The target was a phage head closure protein from Bacillota, or possibly one domain of it.

Target sequence: MSKVTFDQVIELVGDVEYIMDDEFNELAIEDKVEVFCNVKSVNRIDFYNAGNVGLKPSLIITMHNFEYNGEKQIIFDGNKFEVLKTYMSGDLIELMVGDKIGT

Starting nanobody binder, numbered sequentially along the chain: QVQLVETGGGLVQAGGSLRLSCATSGFTFSRYIMGWYRQAPGKERELVASINNLLVAYYADSVKGRFTISRDNAKNTISLEMNSLKPDDTAVYYCNILRPGGRPLDNWGQGTQVTVSS

Computed backbone of the complex, before any changes:
């Protein structure tokens, strides 16, 4: 924990919800925020294990756990990734992110 | 419509305890990080504590170890248990949605007054 540096940035991307305020105006709550993090490439063992369950991970993102709220997508370096799995350890959460093969 | 209703404030002696509650409606509660804020006379509103959907809490340094935030997604409520209260905790307390990045909605409830006498 004390040796992990959070000098990289991702955007967490959640769903937009439309709500009505007290004046009956429609307000969009956009869940898109920059967070500081550590970014690493997925290692061979994790890549192999994820492939066995149909996933293609690219990166492991480490960030503070209180800043994450279950967002299913992130943006890193202009590219969008899906959050495939999460793992919480102490005050940190790891996001395994990757591409989702669509048709 | 978004509604945020704070209750549980009151007058208490230093060293005492209070439990605040916030009832919410008009949004999908379980989607959001929720927060308690306070505003003392002559000061800006400040974040006191937050709790995410994974039940992980954040606390301002001034209240760590004394305050406990909790949430009940089934009832759409959050609570703040305040122990070892100090005169400096005197403020109006508000709950709100935290947008990612720690920013609240502009829509606030009436708040609940907490007054701690020395």
């Amino acid at each position: 924990m004390s040796k992990v540096t959070f000098d990289q940035v991702i955007e967490l991307v959640g769903d937009v919800e439309y709500i009505m305020d007290d004046e009956f105006n429609e307000l969009a709550i956009e869940d898109k925020v920059e967070v500081f993090c550590n970014v690493k490439s997925v290692n061979r063992i994790d890549f192999y294990n994820a492939g066995n369950v149909g996933l293609k991970p690219s990166l492991i993102i480490t960030m503070h756990n209180f800043e994450y709220n279950g967002e299913k997508q992130i943006i890193f370096d202009g590219n969008k990734f899906e959050v495939l799995k999460t793992y919480m350890s102490g005050d940190l959460i790891e996001l395994m992110v990757g591409d989702k093969i669509g048709t | 419509q978004v509604q945020l209703v704070e209750t549980g404030g009151g007058l208490v002696q230093a060293g005492g305890s209070l439990r605040l509650s916030c009832a919410t409606s008009g949004f999908t509660f379980s989607r959001y990080i929720m927060g308690w804020y306070r505003q003392a006379p002559g000061k800006e509103r400040e974040l006191v504590a937050s709790i995410n959907n994974l039940l992980v809490a954040y606390y301002a340094d001034s209240v760590k170890g004394r305050f406990t935030i909790s949430r009940d997604n089934a009832k759409n409520t959050i609570s703040l248990e305040m122990n070892s209260l100090k005169p400096d905790d005197t403020a109006v307390y508000y709950c709100n949605i935290l947008r990612p990045g720690g920013r609240p909605l502009d829509n606030w409830g009436q708040g609940t007054q907490v007054t701690v006498s020395s």

All structures and binding outcomes below were computed, and none was measured.

## Design 1: position 53

The variant with histidine in place of Asn53, in the binder's CDR2, was predicted to be less able to bind. The backbone of Asn53 had formed a hydrogen bond to Asn69 in a target loop, whereas the variant could not be placed reliably. Histidine has the same backbone groups, so it may have disturbed the local conformation.

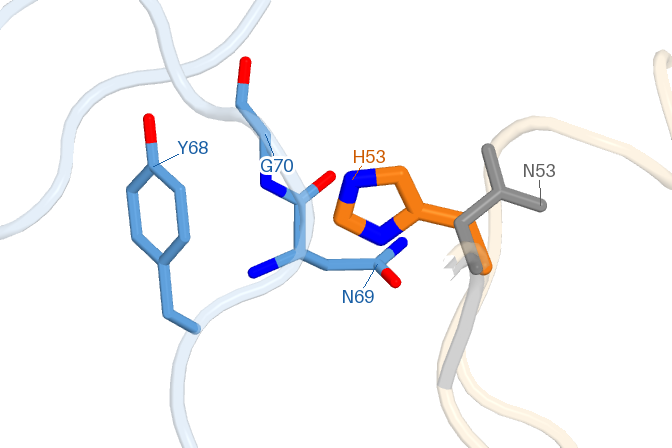
Histidine (orange) in place of Asn53 (gray), overlaid on the earlier pose near target Tyr68, Asn69 and Gly70 (blue). Dashes in these pictures mark polar contacts in a single prediction; some don't hold up in repeat predictions, and the text doesn't count them.

## Design 2: position 56

Our model estimated that isoleucine in place of Val56, in CDR2, left binding about the same. Isoleucine retained valine's packing against the target's helical Asn65 and Phe66 and also reached Met88, while binder Asn107 gained contact with target Asp22. The site apparently had room for another carbon without rewarding it, and valine was kept.

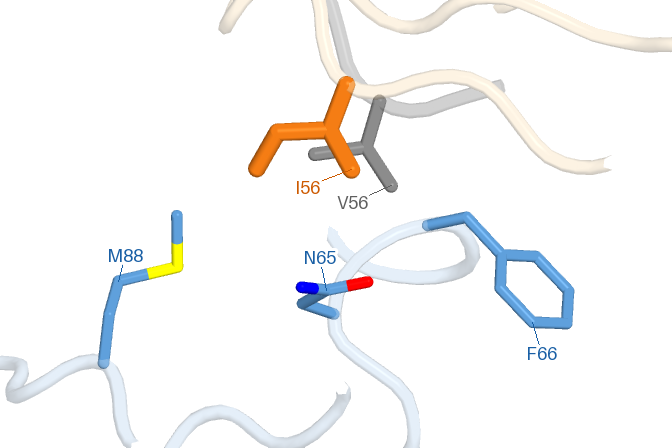
Isoleucine in place of Val56, with target Asn65, Phe66 and Met88.

## Design 3: position 33

Threonine in place of Ile33, in CDR1, received a strongly unfavorable binding prediction. Ile33 had packed against target Asn69, and no dependable complex emerged with threonine. The smaller, more polar side chain probably covered this surface poorly.

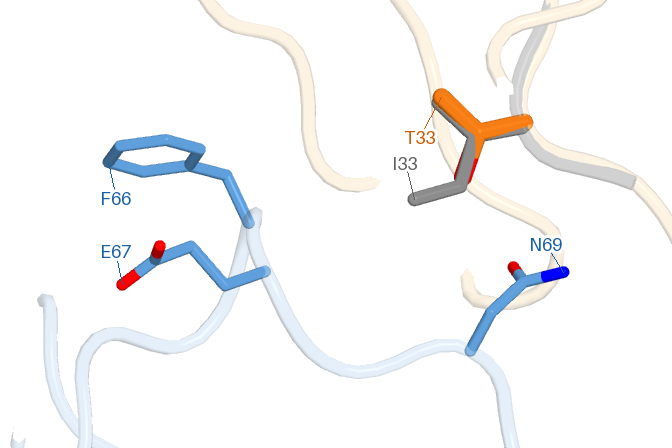
Threonine in place of Ile33, overlaid on the earlier pose near target Phe66, Glu67 and Asn69.

## Design 4: position 101

With threonine in place of Gly101, in CDR3, the binder was expected to bind better. Glycine had only grazed target Val33. Threonine packed against Glu34, on a target strand, and hydrogen-bonded to its backbone, suggesting that a short hydroxyl side chain could satisfy an available backbone group. This design became the current lead.

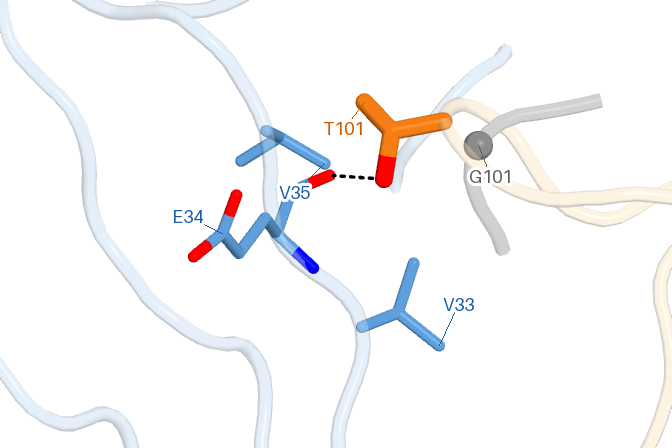
Threonine in place of Gly101, with target Val33, Glu34 and Val35.

## Design 5: positions 52 and 54

Our model estimated that leucine in place of Asn52 and glutamine in place of Leu54, both in CDR2, together greatly diminished binding. Asn52 had hydrogen-bonded to the backbone of target Asn65 and Tyr68, and Leu54 had rested against Tyr68. The variant's position on the target was uncertain. Leucine's side chain cannot make those bonds, but the two changes could not be judged separately.

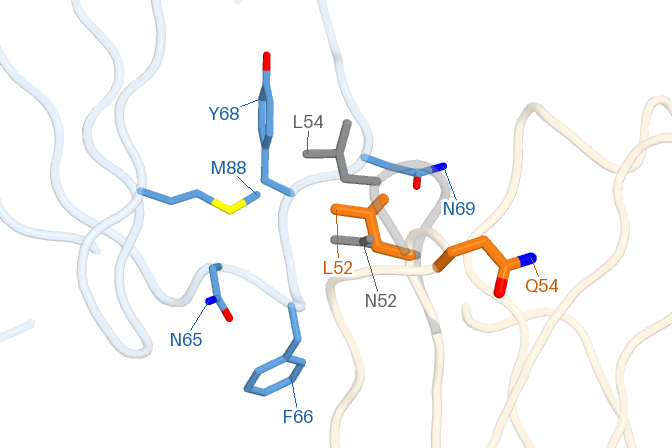
Leucine in place of Asn52 and glutamine in place of Leu54, overlaid on the earlier pose near target Asn65, Phe66, Tyr68, Asn69 and Met88.

## Design 6: position 105

For methionine in place of Leu105, in CDR3, the computed effect on binding was roughly neutral. Leucine had lain against target Ile19 and Ile29, while methionine only brushed Ile19. Binder Val2 lost its packing on target Ile19 and its backbone bond with Met20, and binder Tyr32 lost contact with target Ile29.

These losses may have been offset: binder Pro104 now met target Ile19, and binder Arg31 gained a hydrogen bond to the target's Asp15 backbone and packing on Glu17. Leucine was retained.

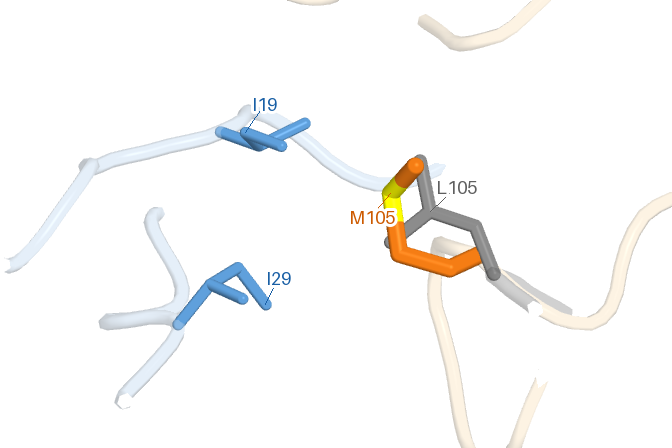
Methionine in place of Leu105, with target Ile19 and Ile29.

## Design 7: position 52

The variant with alanine in place of Asn52 was predicted to be far less able to bind. Alanine removed the amide that had engaged the backbone of target Asn65 and Tyr68, and no credible binding arrangement remained. Because this change added no bulk, the lost hydrogen bonds were the likeliest explanation.

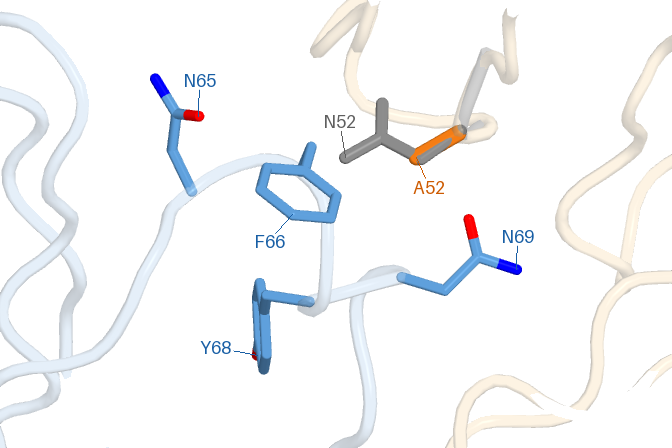
Alanine in place of Asn52, overlaid on the earlier pose near target Asn65, Phe66, Tyr68 and Asn69.

## Design 8: positions 52 and 101

Our model estimated that glutamine in place of Asn52, with histidine in place of Thr101, sharply reduced binding. Both original residues had bonded to the target backbone, Asn52 at Asn65 and Tyr68 and Thr101 at Glu34, and the variant did not dock convincingly. Both replacements can form hydrogen bonds but are longer, so either might have missed the required geometry.

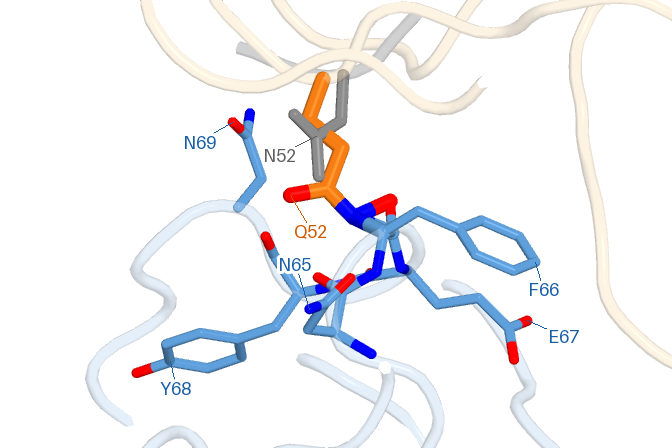
Glutamine in place of Asn52, with target Asn65, Phe66, Glu67, Tyr68 and Asn69.

## Design 9: positions 32 and 101

Isoleucine in place of Tyr32, in CDR1, was evaluated with tyrosine in place of Thr101, and the binding prediction was strongly unfavorable. Tyr32 had both hydrogen-bonded to target Glu17 and packed on Ile29, and isoleucine could supply only packing. A large ring at 101 may also have fitted poorly against target Glu34. With no reliable pose, neither explanation could be singled out.

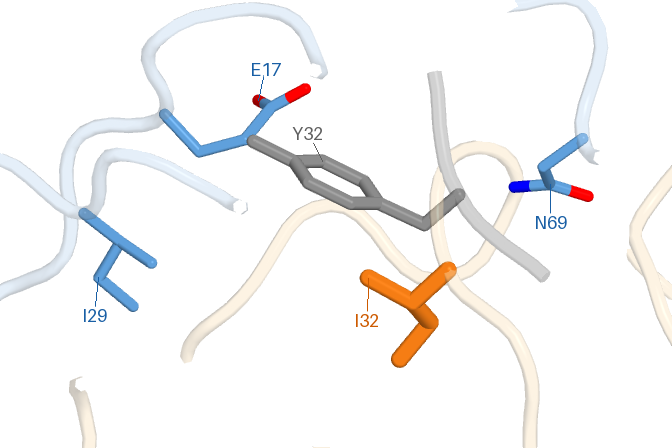
Isoleucine in place of Tyr32, with target Glu17, Ile29 and Asn69.

## Design 10: positions 31 and 50

With histidine in place of Arg31 in CDR1 and leucine in place of Ser50 in CDR2, the binder was expected to bind much less well. Arg31 had bonded through its backbone to target Asn69, and Ser50 had made only glancing contact with Phe66. The modelled complex was unreliable. Lost positive charge near an acidic surface, crowding by leucine, or both might have been responsible.

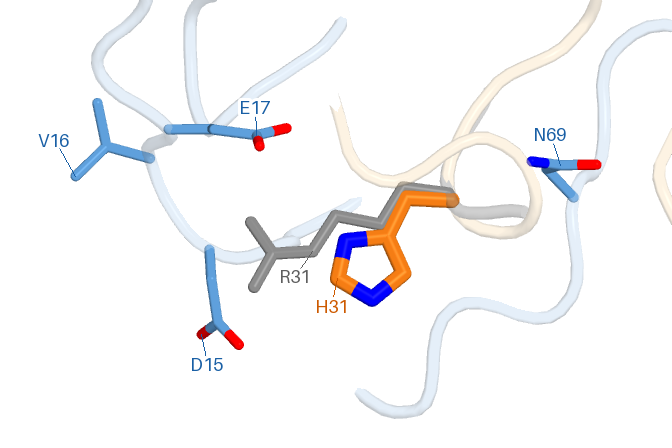
Histidine in place of Arg31, overlaid on the earlier pose near target Asp15, Val16, Glu17 and Asn69.

## Design 11: position 99

Our model estimated that leucine in place of Arg99, in CDR3, greatly weakened binding. Arginine had formed a salt bridge with Glu30 in a target loop, and the leucine variant had no well-defined placement. This suggested that the site needed the charge or hydrogen-bond donors that a hydrocarbon side chain lacks.

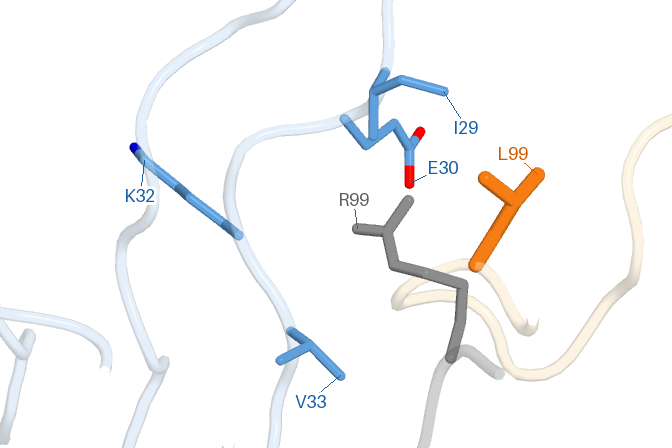
Leucine in place of Arg99, with target Ile29, Glu30, Lys32 and Val33.

## Design 12: positions 53 and 101

For glycine in place of both Asn53 and Thr101, the computed effect on binding was strongly unfavorable. Asn53 had packed on target Asn69 and bonded to it through its backbone, Thr101 had engaged target Glu34, and the variant could not be positioned with confidence. The starting binder had docked with Gly101 and differed from this variant only at 53, which implicated that position. As with histidine, the loop may have lost a shape that asparagine supported.

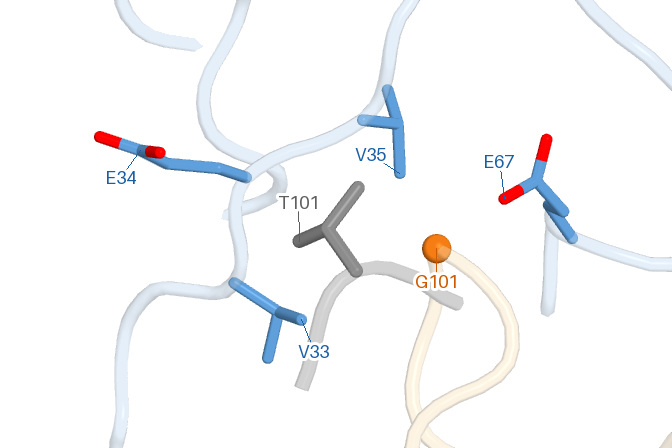
Glycine in place of Thr101, with target Val33, Glu34, Val35 and Glu67.

## Design 13: position 33

The variant with tyrosine in place of Ile33 was predicted to be much less able to bind. In the current lead, Ile33 sat against target Glu67 and Asn69, whereas tyrosine yielded no trustworthy complex. Taken with the threonine result, this suggested a close fit suited to a medium-sized nonpolar side chain.

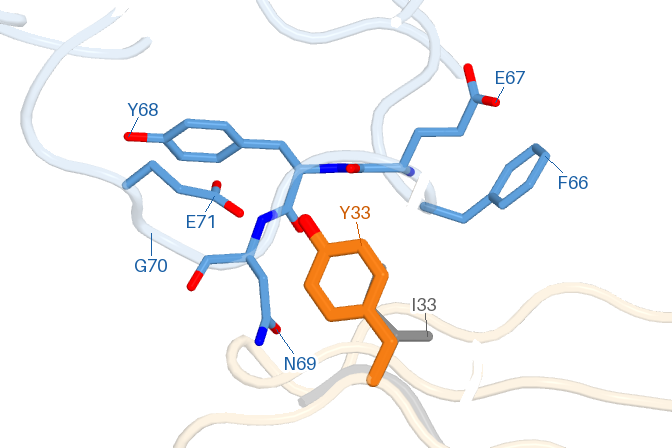
Tyrosine in place of Ile33, overlaid on the earlier pose near target Phe66 through Glu71.

## Design 14: position 98

Our model estimated that asparagine in place of Leu98, in CDR3, improved binding. Neither residue made steady contact with the target, so the contacts did not explain the gain, although an effect on loop shape was possible. This design, which also carried Thr101, became the current lead.

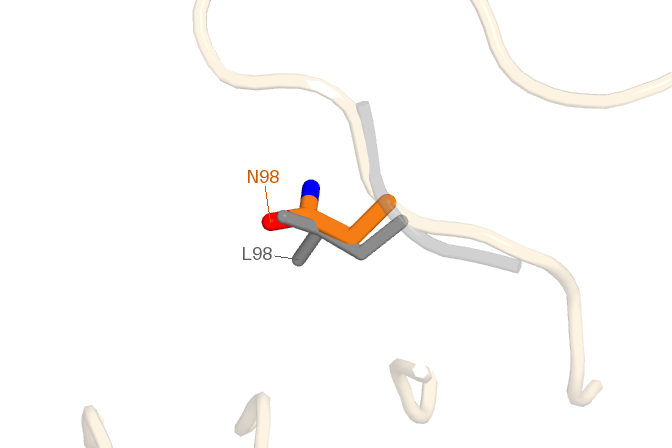
Asparagine in place of Leu98, with no target residue close enough to be drawn.

## Design 15: positions 28 and 100

Leucine in place of Thr28 in CDR1, together with asparagine in place of Pro100 in CDR3, received an unfavorable binding prediction. Leucine preserved the backbone hydrogen bond to target Glu17 but exchanged threonine's side-chain bond for packing. Asparagine touched target Val33, Val35 and Glu67, as proline had, yet neighboring binder Thr101 lost its bond to the target's Glu34 backbone. Removing proline may have loosened CDR3, though the cost could not be assigned to either change.

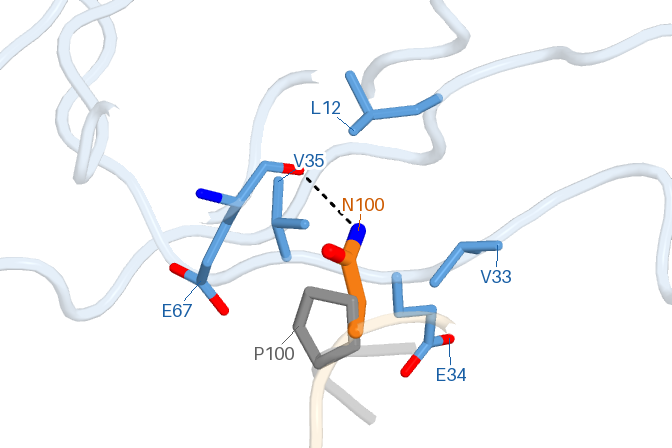
Asparagine in place of Pro100, with target Leu12, Val33, Glu34, Val35 and Glu67.

## Design 16: positions 101 and 103

With serine in place of Thr101 and proline in place of Arg103, both in CDR3, the binder was expected to bind better. Serine kept the backbone hydrogen bond and packing at target Glu34 but lost threonine's contact with Phe36. Neither residue at 103 touched the target consistently. The contacts therefore did not account for the gain, and although proline may have stiffened the loop, neither change could be credited alone. Both were carried forward.

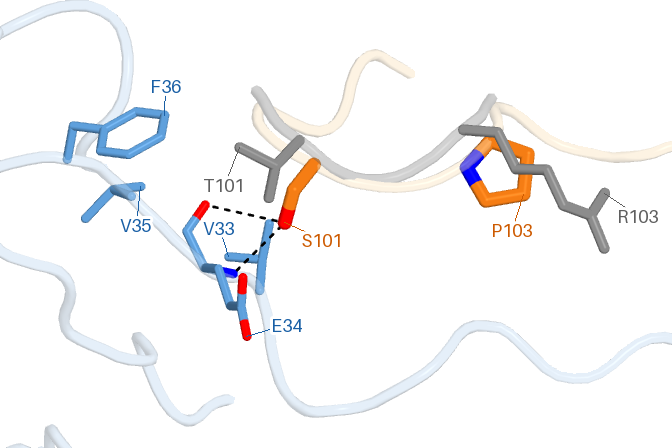
Serine in place of Thr101 and proline in place of Arg103, with target Val33, Glu34, Val35 and Phe36.

## Final design and target preferences

Design 16 was the best overall and was predicted to bind far better than the starting nanobody, with a confidently modelled interface. It carried asparagine in place of Leu98, serine in place of Gly101 and proline in place of Arg103.

Final sequence: QVQLVETGGGLVQAGGSLRLSCATSGFTFSRYIMGWYRQAPGKERELVASINNLLVAYYADSVKGRFTISRDNAKNTISLEMNSLKPDDTAVYYCNINRPSGPPLDNWGQGTQVTVSS

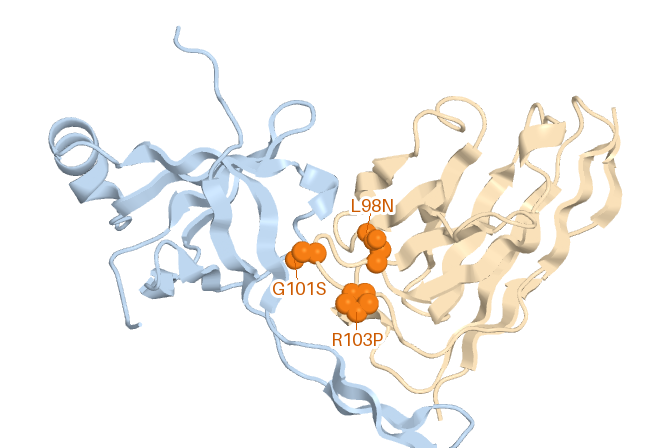
The final complex, with the target pale blue, the binder pale orange and side chains that differ from the start as orange spheres.

The predictions favored short polar side chains that reach the target's backbone: binder Asn52 at Asn65 and Tyr68, and serine or threonine at binder position 101 at Glu34. Around target Asn69, they favored keeping the binder's Asn53 and medium-sized, nonpolar Ile33. They also favored binder Arg99, which in the final model bonded to the backbone of target Glu30 and Lys32.

Target Glu17 was held by the hydroxyls of binder Thr28 and Tyr32 and a salt bridge from Arg31, while binder Pro100 covered target Val33 and Val35. These binder residues seemed worth keeping, although each was changed only in a pair. Positions 56 and 105 tolerated similar hydrophobic residues, and the favored Asn98 and Pro103 lay outside the contact surface.

The predictions argued against removing the amide at binder position 52, histidine or glycine at 53, threonine or tyrosine at 33, and leucine at 99. Less certainly, they also disfavored bulky rings at 101.